Nanobody variants against the VWFD domain of mouse zonadhesin

A loop glycine was the landmark of this site on the VWFD domain of mouse zonadhesin. Having no side chain, it left its backbone open to hydrogen bonds and close packing from the starting nanobody.

Target sequence: ERCTIFGDPYYLTFDGFTYHFLGRMNYYLIKTVDKLPRGIEPLIMEGRNKISPKGSSTLHEVTTIVYGYKIQLQEELVVLVNDEKVAVPYNPNEHLRVMLRAQRLLLVTDFEMVLDFDGKHSAVISLPTTYRGLTRGLCGNYDRDQSNELMLPSGVLTSNVHVFGNSWEVKAQHAF

Starting nanobody: EVQLVESGGGLVQAGGSLRLSCVASGIDVEDSYLAWYRQPPGNERDWVATIYYEYIRYADSVKGRFTVSRDNAKNTLYLQMNSLEPEDTATYYCWDVLNSIWGQGTLVTVSS

The predicted pose of the binder on its target:
């Protein structure tokens, strides 16, 4: 299934729920639950939004934390790995790679996760069904049920997109 | 502020063992996404191992020889290195992946 971020910005979740959230900060798109089944890789993806020239909010950067790497796909097709700019294609090992295809950046993993970022404001994230029920964040909980999509980090449901979206802001939690 | 301080590096004969420590402050190792990296002389930093909650993952080159663990009470991450080979010679770093904080590194030299 896929999660799509587009426009200013709209989010289409893994469960097919579409909403508009005008956040201007950094947000968890995907954060896997703390206790994962054996063989499931922990995955964290963050979407950093910013104000566009027309005054709307747009996706500027997608940061992926997987396999002990921090991989940032940025505007203008810039790629940072562990905070250093790298050339594409980038192939550190057999588990993940970053490539450029048709003017889009692709981050691909050996567990069939694909992040596709246009270097502007649109991203598509593909996750296999092995992640069903194991994700949280702005891309939803991946449980095939749109009625519980707006879940806060606490597990509480809301009908307010603003409350939901702001609850997933990435805070400087490790820096107090 | 987040700080990571590695120690335990040194000179060791091939086939020997060494345990590295990474003492953390400003974060709790219990719930942090932490990794060990190493930088062989004249080369880039290479991923060695990752720990996040109960999830532990190793690079193929060290599987079966290296073990990651942590002591939550001491807020310390460990890397136990057994059956060391000259190719393991490198500066070893711990890395807080979420906060993008590296330690200063500790040098391990494995002699023939």
């Amino acid at each position: 299934e896929r999660c799509t971020i587009f426009g200013d910005p709209y989010y289409l979740t893994f469960d097919g729920f579409t909403y508009h959230f005008l956040g201007r900060m950094n947000y968890y798109l995907i954060k896997t639950v703390d206790k994962l089944p054996r063989g499931i890789e922990p995955l964290i993806m963050e979407g950093r939004n910013k104000i566009s020239p027309k005054g709307s909010s747009t996706l500027h950067e997608v940061t992926t934390i997987v396999y002990g790497y921090k991989i940032q796909l940025q505007e203008e097709l810039v790629v940072l790995v562990n905070d250093e700019k790298v050339a594409v294609p980038y192939n550190p090992n057999e588990h993940l790679r970053v490539m450029l295809r048709a003017q889009r950046l692709l981050l691909v993993t050996d567990f069939e996760m694909v992040l596709d970022f246009d270097g502007k404001h649109s991203a598509v994230i593909s996750l296999p069904t092995t992640y069903r029920g194991l994700t949280r964040g702005l891309c939803g909980n991946y449980d095939r049920d749109q009625s519980n999509e707006l879940m806060l980090p606490s597990g509480v449901l809301t009908s307010n997109v603003h409350v939901f979206g702001n609850s997933w802001e990435v805070k400087a939690q490790h820096a107090f | 502020e987040v700080q990571l301080v590695e120690s335990g590096g040194g000179l060791v004969q091939a086939g020997g063992s060494l345990r590295l420590s990474c003492v953390a402050s400003g974060i709790d190792v219990e719930d942090s996404y932490l990794a060990w990296y190493r930088q062989p002389p004249g080369n880039e930093r290479d991923w060695v191992a990752t720990i996040y909650y109960e999830y532990i993952r190793y690079a193929d080159s060290v599987k079966g020889r290296f073990t990651v663990s942590r002591d939550n009470a001491k807020n310390t991450l460990y890397l136990q290195m057994n059956s060391l080979e000259p190719e393991d010679t490198a500066t070893y770093y711990c890395w807080d992946v979420l906060n993008s904080i590296w330690g200063q590194g500790t040098l391990v030299t494995v002699s023939s």

That glycine, target G68, lay among I65, Y67, Y69 and K70, while other target loops contributed D34, E41, P42 and N82. Numbering runs sequentially along each chain and follows no antibody scheme. All structures and effects on binding described here came from computation, and none was measured in an experiment. Each variant was made from the best design so far.

1. Binder Y55 in CDR2 hydrogen-bonded to target E41 and rested against E41 and P42, and the swap Y55F removed its hydroxyl. The variant was predicted to bind far more weakly than the starting design and was dropped. No reliable binding pose emerged, so new contacts could not be assigned. Since the ring remained, the result suggested that the hydroxyl and its bond to E41 mattered.

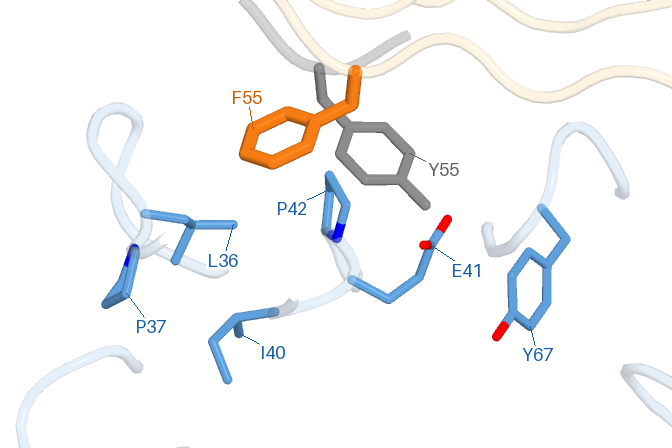
Y55F, with the old side chain in gray, the new one in orange, and target residues including E41, P42 and Y67 in blue. Only one of the repeated predictions is pictured each time, with dashes for its possible hydrogen bonds; the text goes by what most predictions agree on, which may be fewer bonds.

2. Y52D put aspartate in place of a CDR2 tyrosine that hydrogen-bonded to target K31 and lay against P42. Predicted affinity was much lower, and the starting design stayed. The variant could not be placed on the target with confidence. Aspartate can pair with lysine, but here it was probably too short to reach K31 and too polar to cover P42.

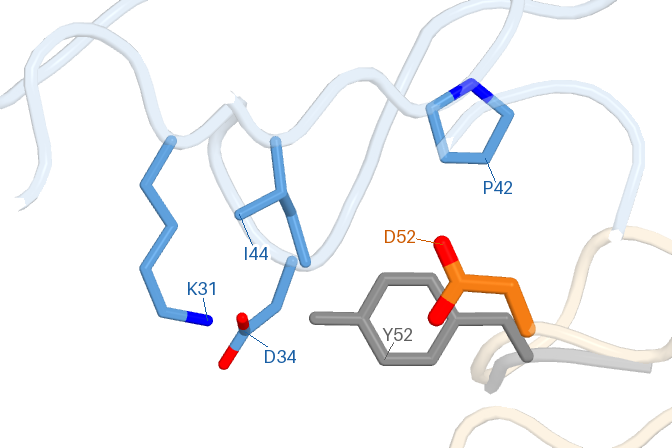
Y52D laid onto the earlier design's pose, with target K31, D34, P42 and I44.

3. Y33I and A35S were made together in CDR1. Binder Y33 packed against target I65 and G68 and hydrogen-bonded to the backbone of Y67 and G68, while binder A35 only grazed G68. The variant was expected to be a far weaker binder, and neither swap was kept. Its pose was uncertain. An isoleucine side chain cannot make the tyrosine's hydrogen bonds, which was a plausible cause, although the serine may have contributed.

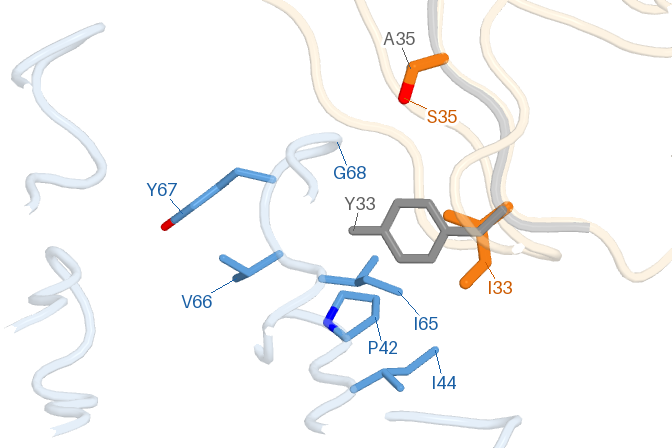
Y33I and A35S laid onto the earlier design's pose, near target I65, Y67 and G68.

4. In CDR3, W95V exchanged a tryptophan that leaned on target N82 for a small, branched valine. Binding was predicted to be much weaker, so W95 remained. There was no dependable pose to inspect. Valine probably could not fill the space that the broad indole ring had occupied beside N82.

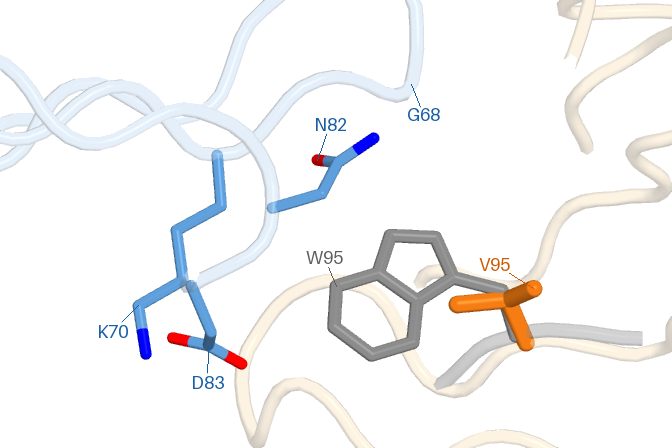
W95V laid onto the earlier design's pose, with target G68, K70, N82 and D83.

5. Binder R57 in CDR2 formed a salt bridge with target E41, packed against Y67 and hydrogen-bonded to H95. With the swap R57K, the nanobody was predicted to bind more tightly, and it became the best design so far. Lysine kept the salt bridge and the Y67 contact but lost the bond to H95, and binder W102 no longer rested on target N82. These losses did not explain the gain, though a slimmer, flexible cation may have fitted more easily.

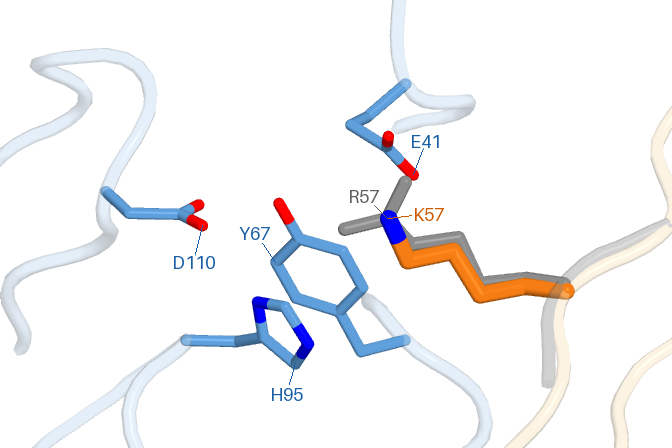
R57K beside target E41, Y67, H95 and D110.

6. Y53R in CDR2 was paired with W95L in CDR3. Binder Y53 lay against target D34 and hydrogen-bonded to it, and binder W95 packed against target N82. Predicted affinity fell far below that of the R57K design, and both swaps were discarded. R53 hardly reached D34 despite their opposite charges, L95 only brushed target G68 and N82, and binder V97 lost its packing on target I65. Poorer packing was the likely cause, but the share of each swap could not be separated.

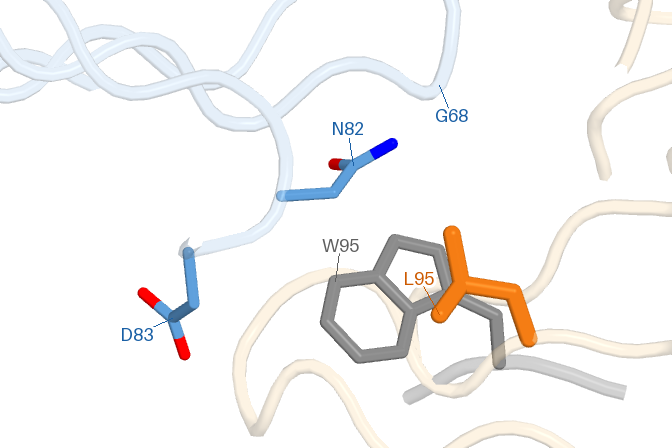
W95L with target G68, N82 and D83.

7. Y55D placed an acid where the binder's tyrosine hydrogen-bonded to target E41 and covered E41 and P42. This variant was expected to be a much weaker binder, leaving the R57K design in place. No trustworthy pose was found. Losing the tyrosine's contacts may have been enough, and repulsion from E41 could have added to the cost.

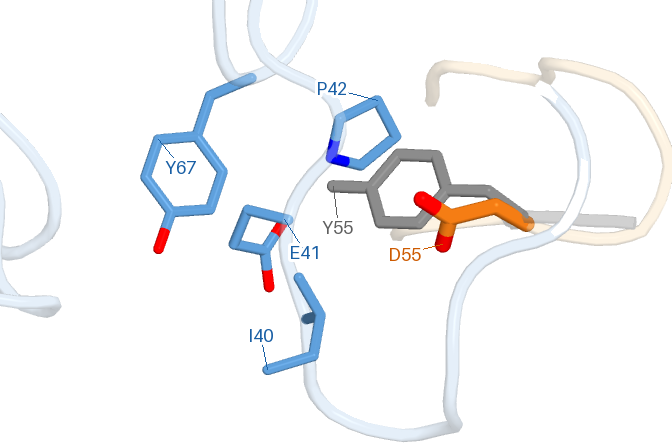
Y55D laid onto the earlier design's pose, with target I40, E41, P42 and Y67.

8. Y55F was tried again, now alongside K57, with binder Y55 still bonded to target E41 and packed against E41 and P42. The variant was predicted to bind far more weakly and was set aside. Its placement was again unreliable. The apparent need for the hydroxyl therefore held with either arginine or lysine at binder position 57.

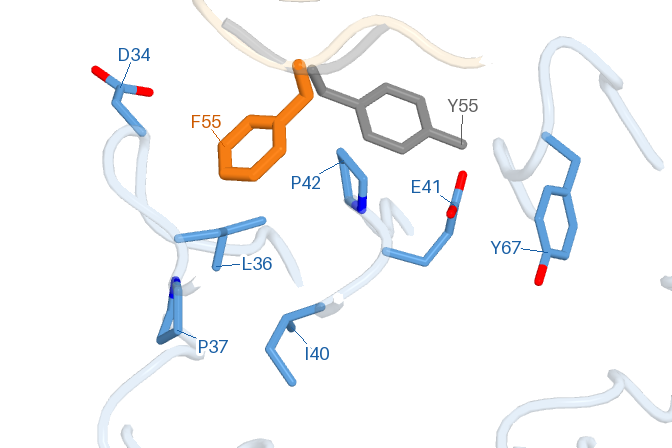
Y55F among target residues including D34, E41, P42 and Y67.

9. Y55R and K57F changed two CDR2 residues that met target E41, Y55 through a hydrogen bond and K57 through a salt bridge. Y55 also lay against target E41 and P42, and K57 against Y67. Predicted affinity was far lower, and the pair was not carried forward. The complex had no well-defined pose. Moving the positive charge to position 55 apparently did not replace the earlier arrangement, though neither swap could be blamed alone.

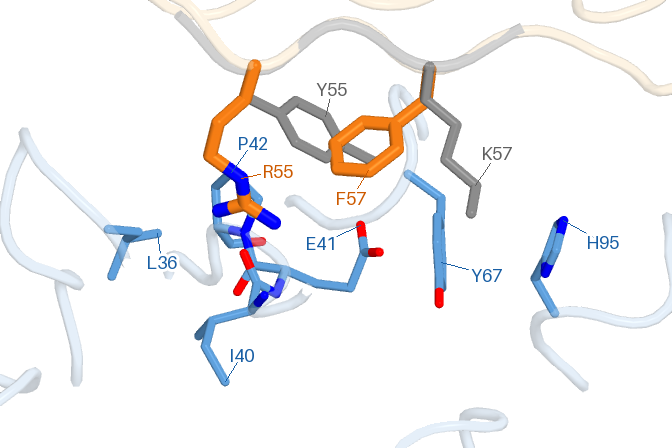
Y55R and K57F laid onto the earlier design's pose, near target E41, P42, Y67 and H95.

10. Y55N substituted a small, neutral amide for the binder tyrosine that contacted target E41 and P42. A much weaker binder was expected, and the R57K design remained the best so far. No pose was firm enough to give contacts. Asparagine can donate a hydrogen bond, but it probably lacked both the reach to E41 and a flat surface to lay on P42.

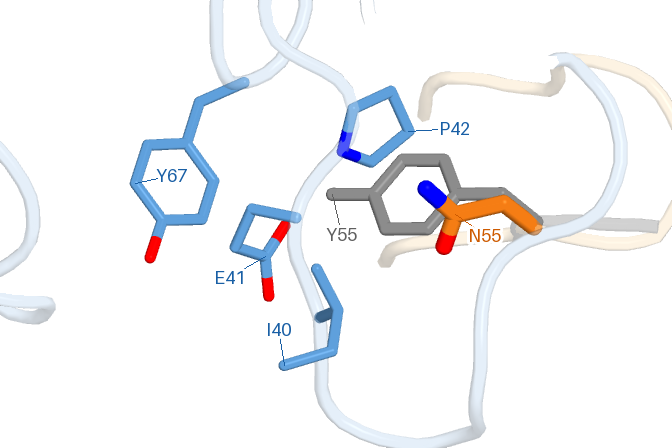
Y55N laid onto the earlier design's pose, with target I40, E41, P42 and Y67.

11. Y52N brought the same amide to binder Y52, whose steady contact at this stage was packing against target P42. The variant was predicted to bind much more weakly, so Y52 was retained. Its position on the target was unresolved. Because neutral asparagine fared like aspartate, loss of the ring was a likelier explanation at this position than charge.

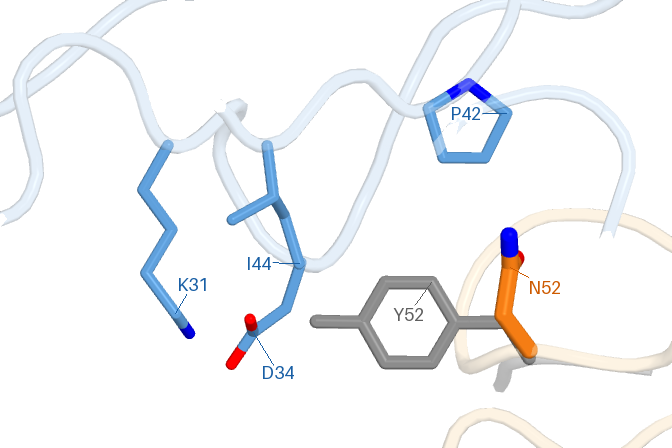
Y52N laid onto the earlier design's pose, with target K31, D34, P42 and I44.

12. I27M and D28T altered adjacent CDR1 residues, neither of which touched the target consistently. Predicted affinity was higher, and both swaps joined R57K in the best design so far. M27 and T28 made no lasting contact either. In CDR3, binder V97 gained packing against target Y69, and the backbone of binder L98 gained a hydrogen bond to target K70, while L98 lost contact with target I44. The effect may have been indirect, through a shift in the binder's loops, and could not be credited to either swap alone.

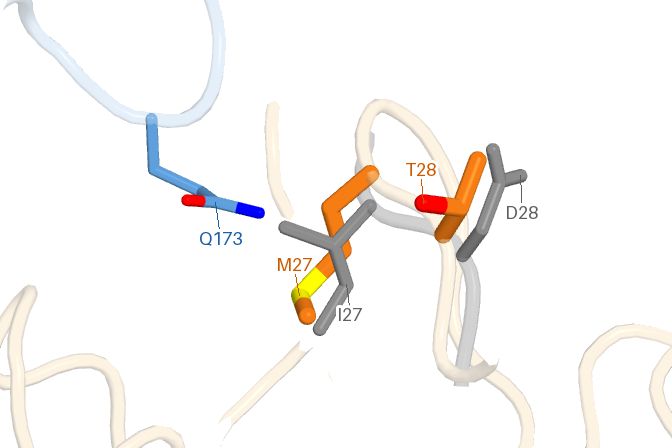
I27M and D28T with target Q173.

13. Binder V97 in CDR3 sat against target I65, G68, Y69 and K70, and V97T replaced one of its methyl groups with a hydroxyl. The variant was expected to be a weaker binder, and valine stayed. T97 touched the same residues, and new hydrogen bonds ran to the target backbone, from binder W47 and T50 to Y67 and from binder W95 to G68. However, binder V2 lost its packing on target H174, and the L98 backbone lost its bond to target K70. Burying a polar group against a largely nonpolar surface may have cost more than the new bonds returned.

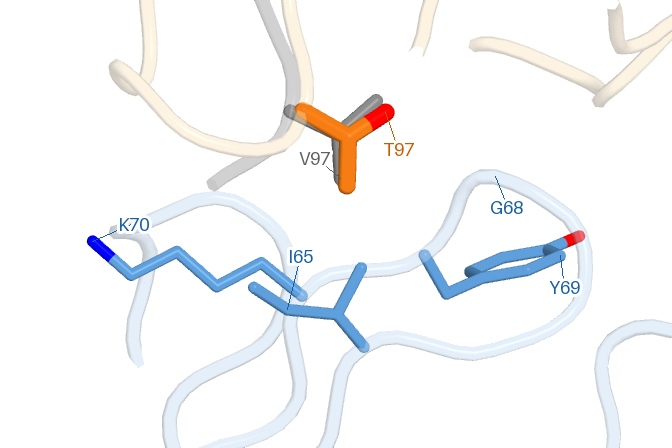
V97T against target I65, G68, Y69 and K70.

14. Y55I put a branched hydrocarbon in place of the binder tyrosine that bonded to target E41 and lay over E41 and P42. Predicted affinity dropped sharply, and the swap was rejected. No convincing pose was obtained. As with phenylalanine, hydrophobic bulk alone seemed insufficient here.

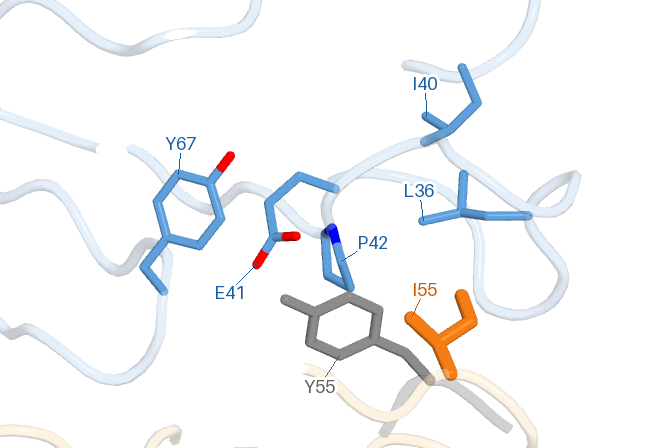
Y55I near target L36, I40, E41, P42 and Y67.

15. L98R introduced a long, positive side chain in CDR3, where binder L98 packed against target I65 and hydrogen-bonded through its backbone to K70. The variant was predicted to bind more tightly and was kept. R98 preserved those contacts and added packing and a salt bridge with target E46, while binder V2 gained a backbone-to-backbone hydrogen bond with target H174. Binder K57 lost its salt bridge to target E41, and V97 its packing on target G68 and Y69. Arginine probably suited the spot because its hydrocarbon stem could stand in for leucine while its charged tip reached E46.

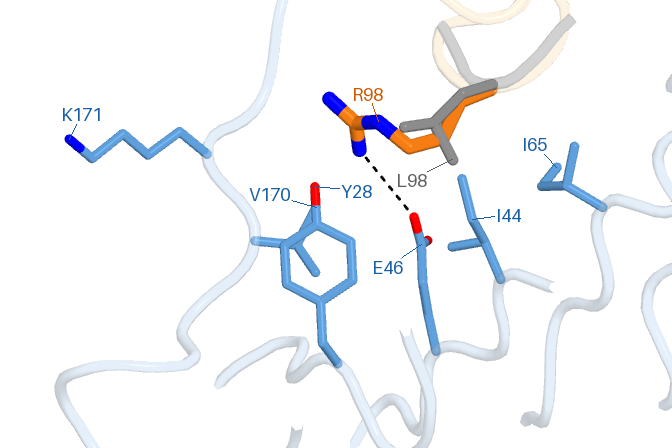
L98R with target residues including Y28, I44, E46 and I65.

The best design overall carried I27M, D28T, R57K and L98R. It was predicted to bind far more tightly than the starting nanobody, and its interface was modelled with confidence.

Final nanobody: EVQLVESGGGLVQAGGSLRLSCVASGMTVEDSYLAWYRQPPGNERDWVATIYYEYIKYADSVKGRFTVSRDNAKNTLYLQMNSLEPEDTATYYCWDVRNSIWGQGTLVTVSS

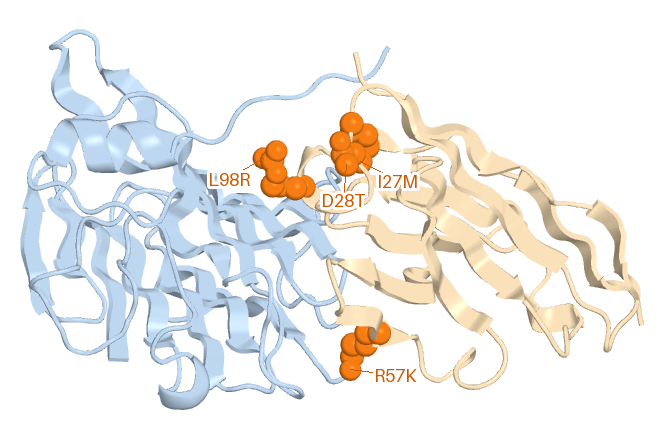
The whole final complex, with the target in pale blue, the binder in pale orange and the side chains that differ from the start as orange spheres.

The predictions favored a binder that met this target's loops with aromatic side chains. Binder position 55 called for tyrosine, apparently for both its ring on target P42 and its hydroxyl at E41. Tyrosine was also preferred at 52, against target P42 and I44, and tryptophan at 95, against target K70 and N82. Binder Y33 bonded to the target backbone at Y67 and G68, and binder Y53 to target D34, though these were changed only in paired swaps. Framework Y37, which bonded to target G68 and N82, was never varied.

Around those rings, the predictions favored lysine over arginine at binder position 57 beside target Y67, nonpolar valine at 97 against target I65 and K70, and arginine at 98 to span target I65 and E46. Binder M27 and T28 were favored as a pair, without steady contacts of their own. The swaps to avoid, by these predictions, were those that traded an interface ring for a smaller side chain, removed the hydroxyl of Y55, or added a hydroxyl at position 97.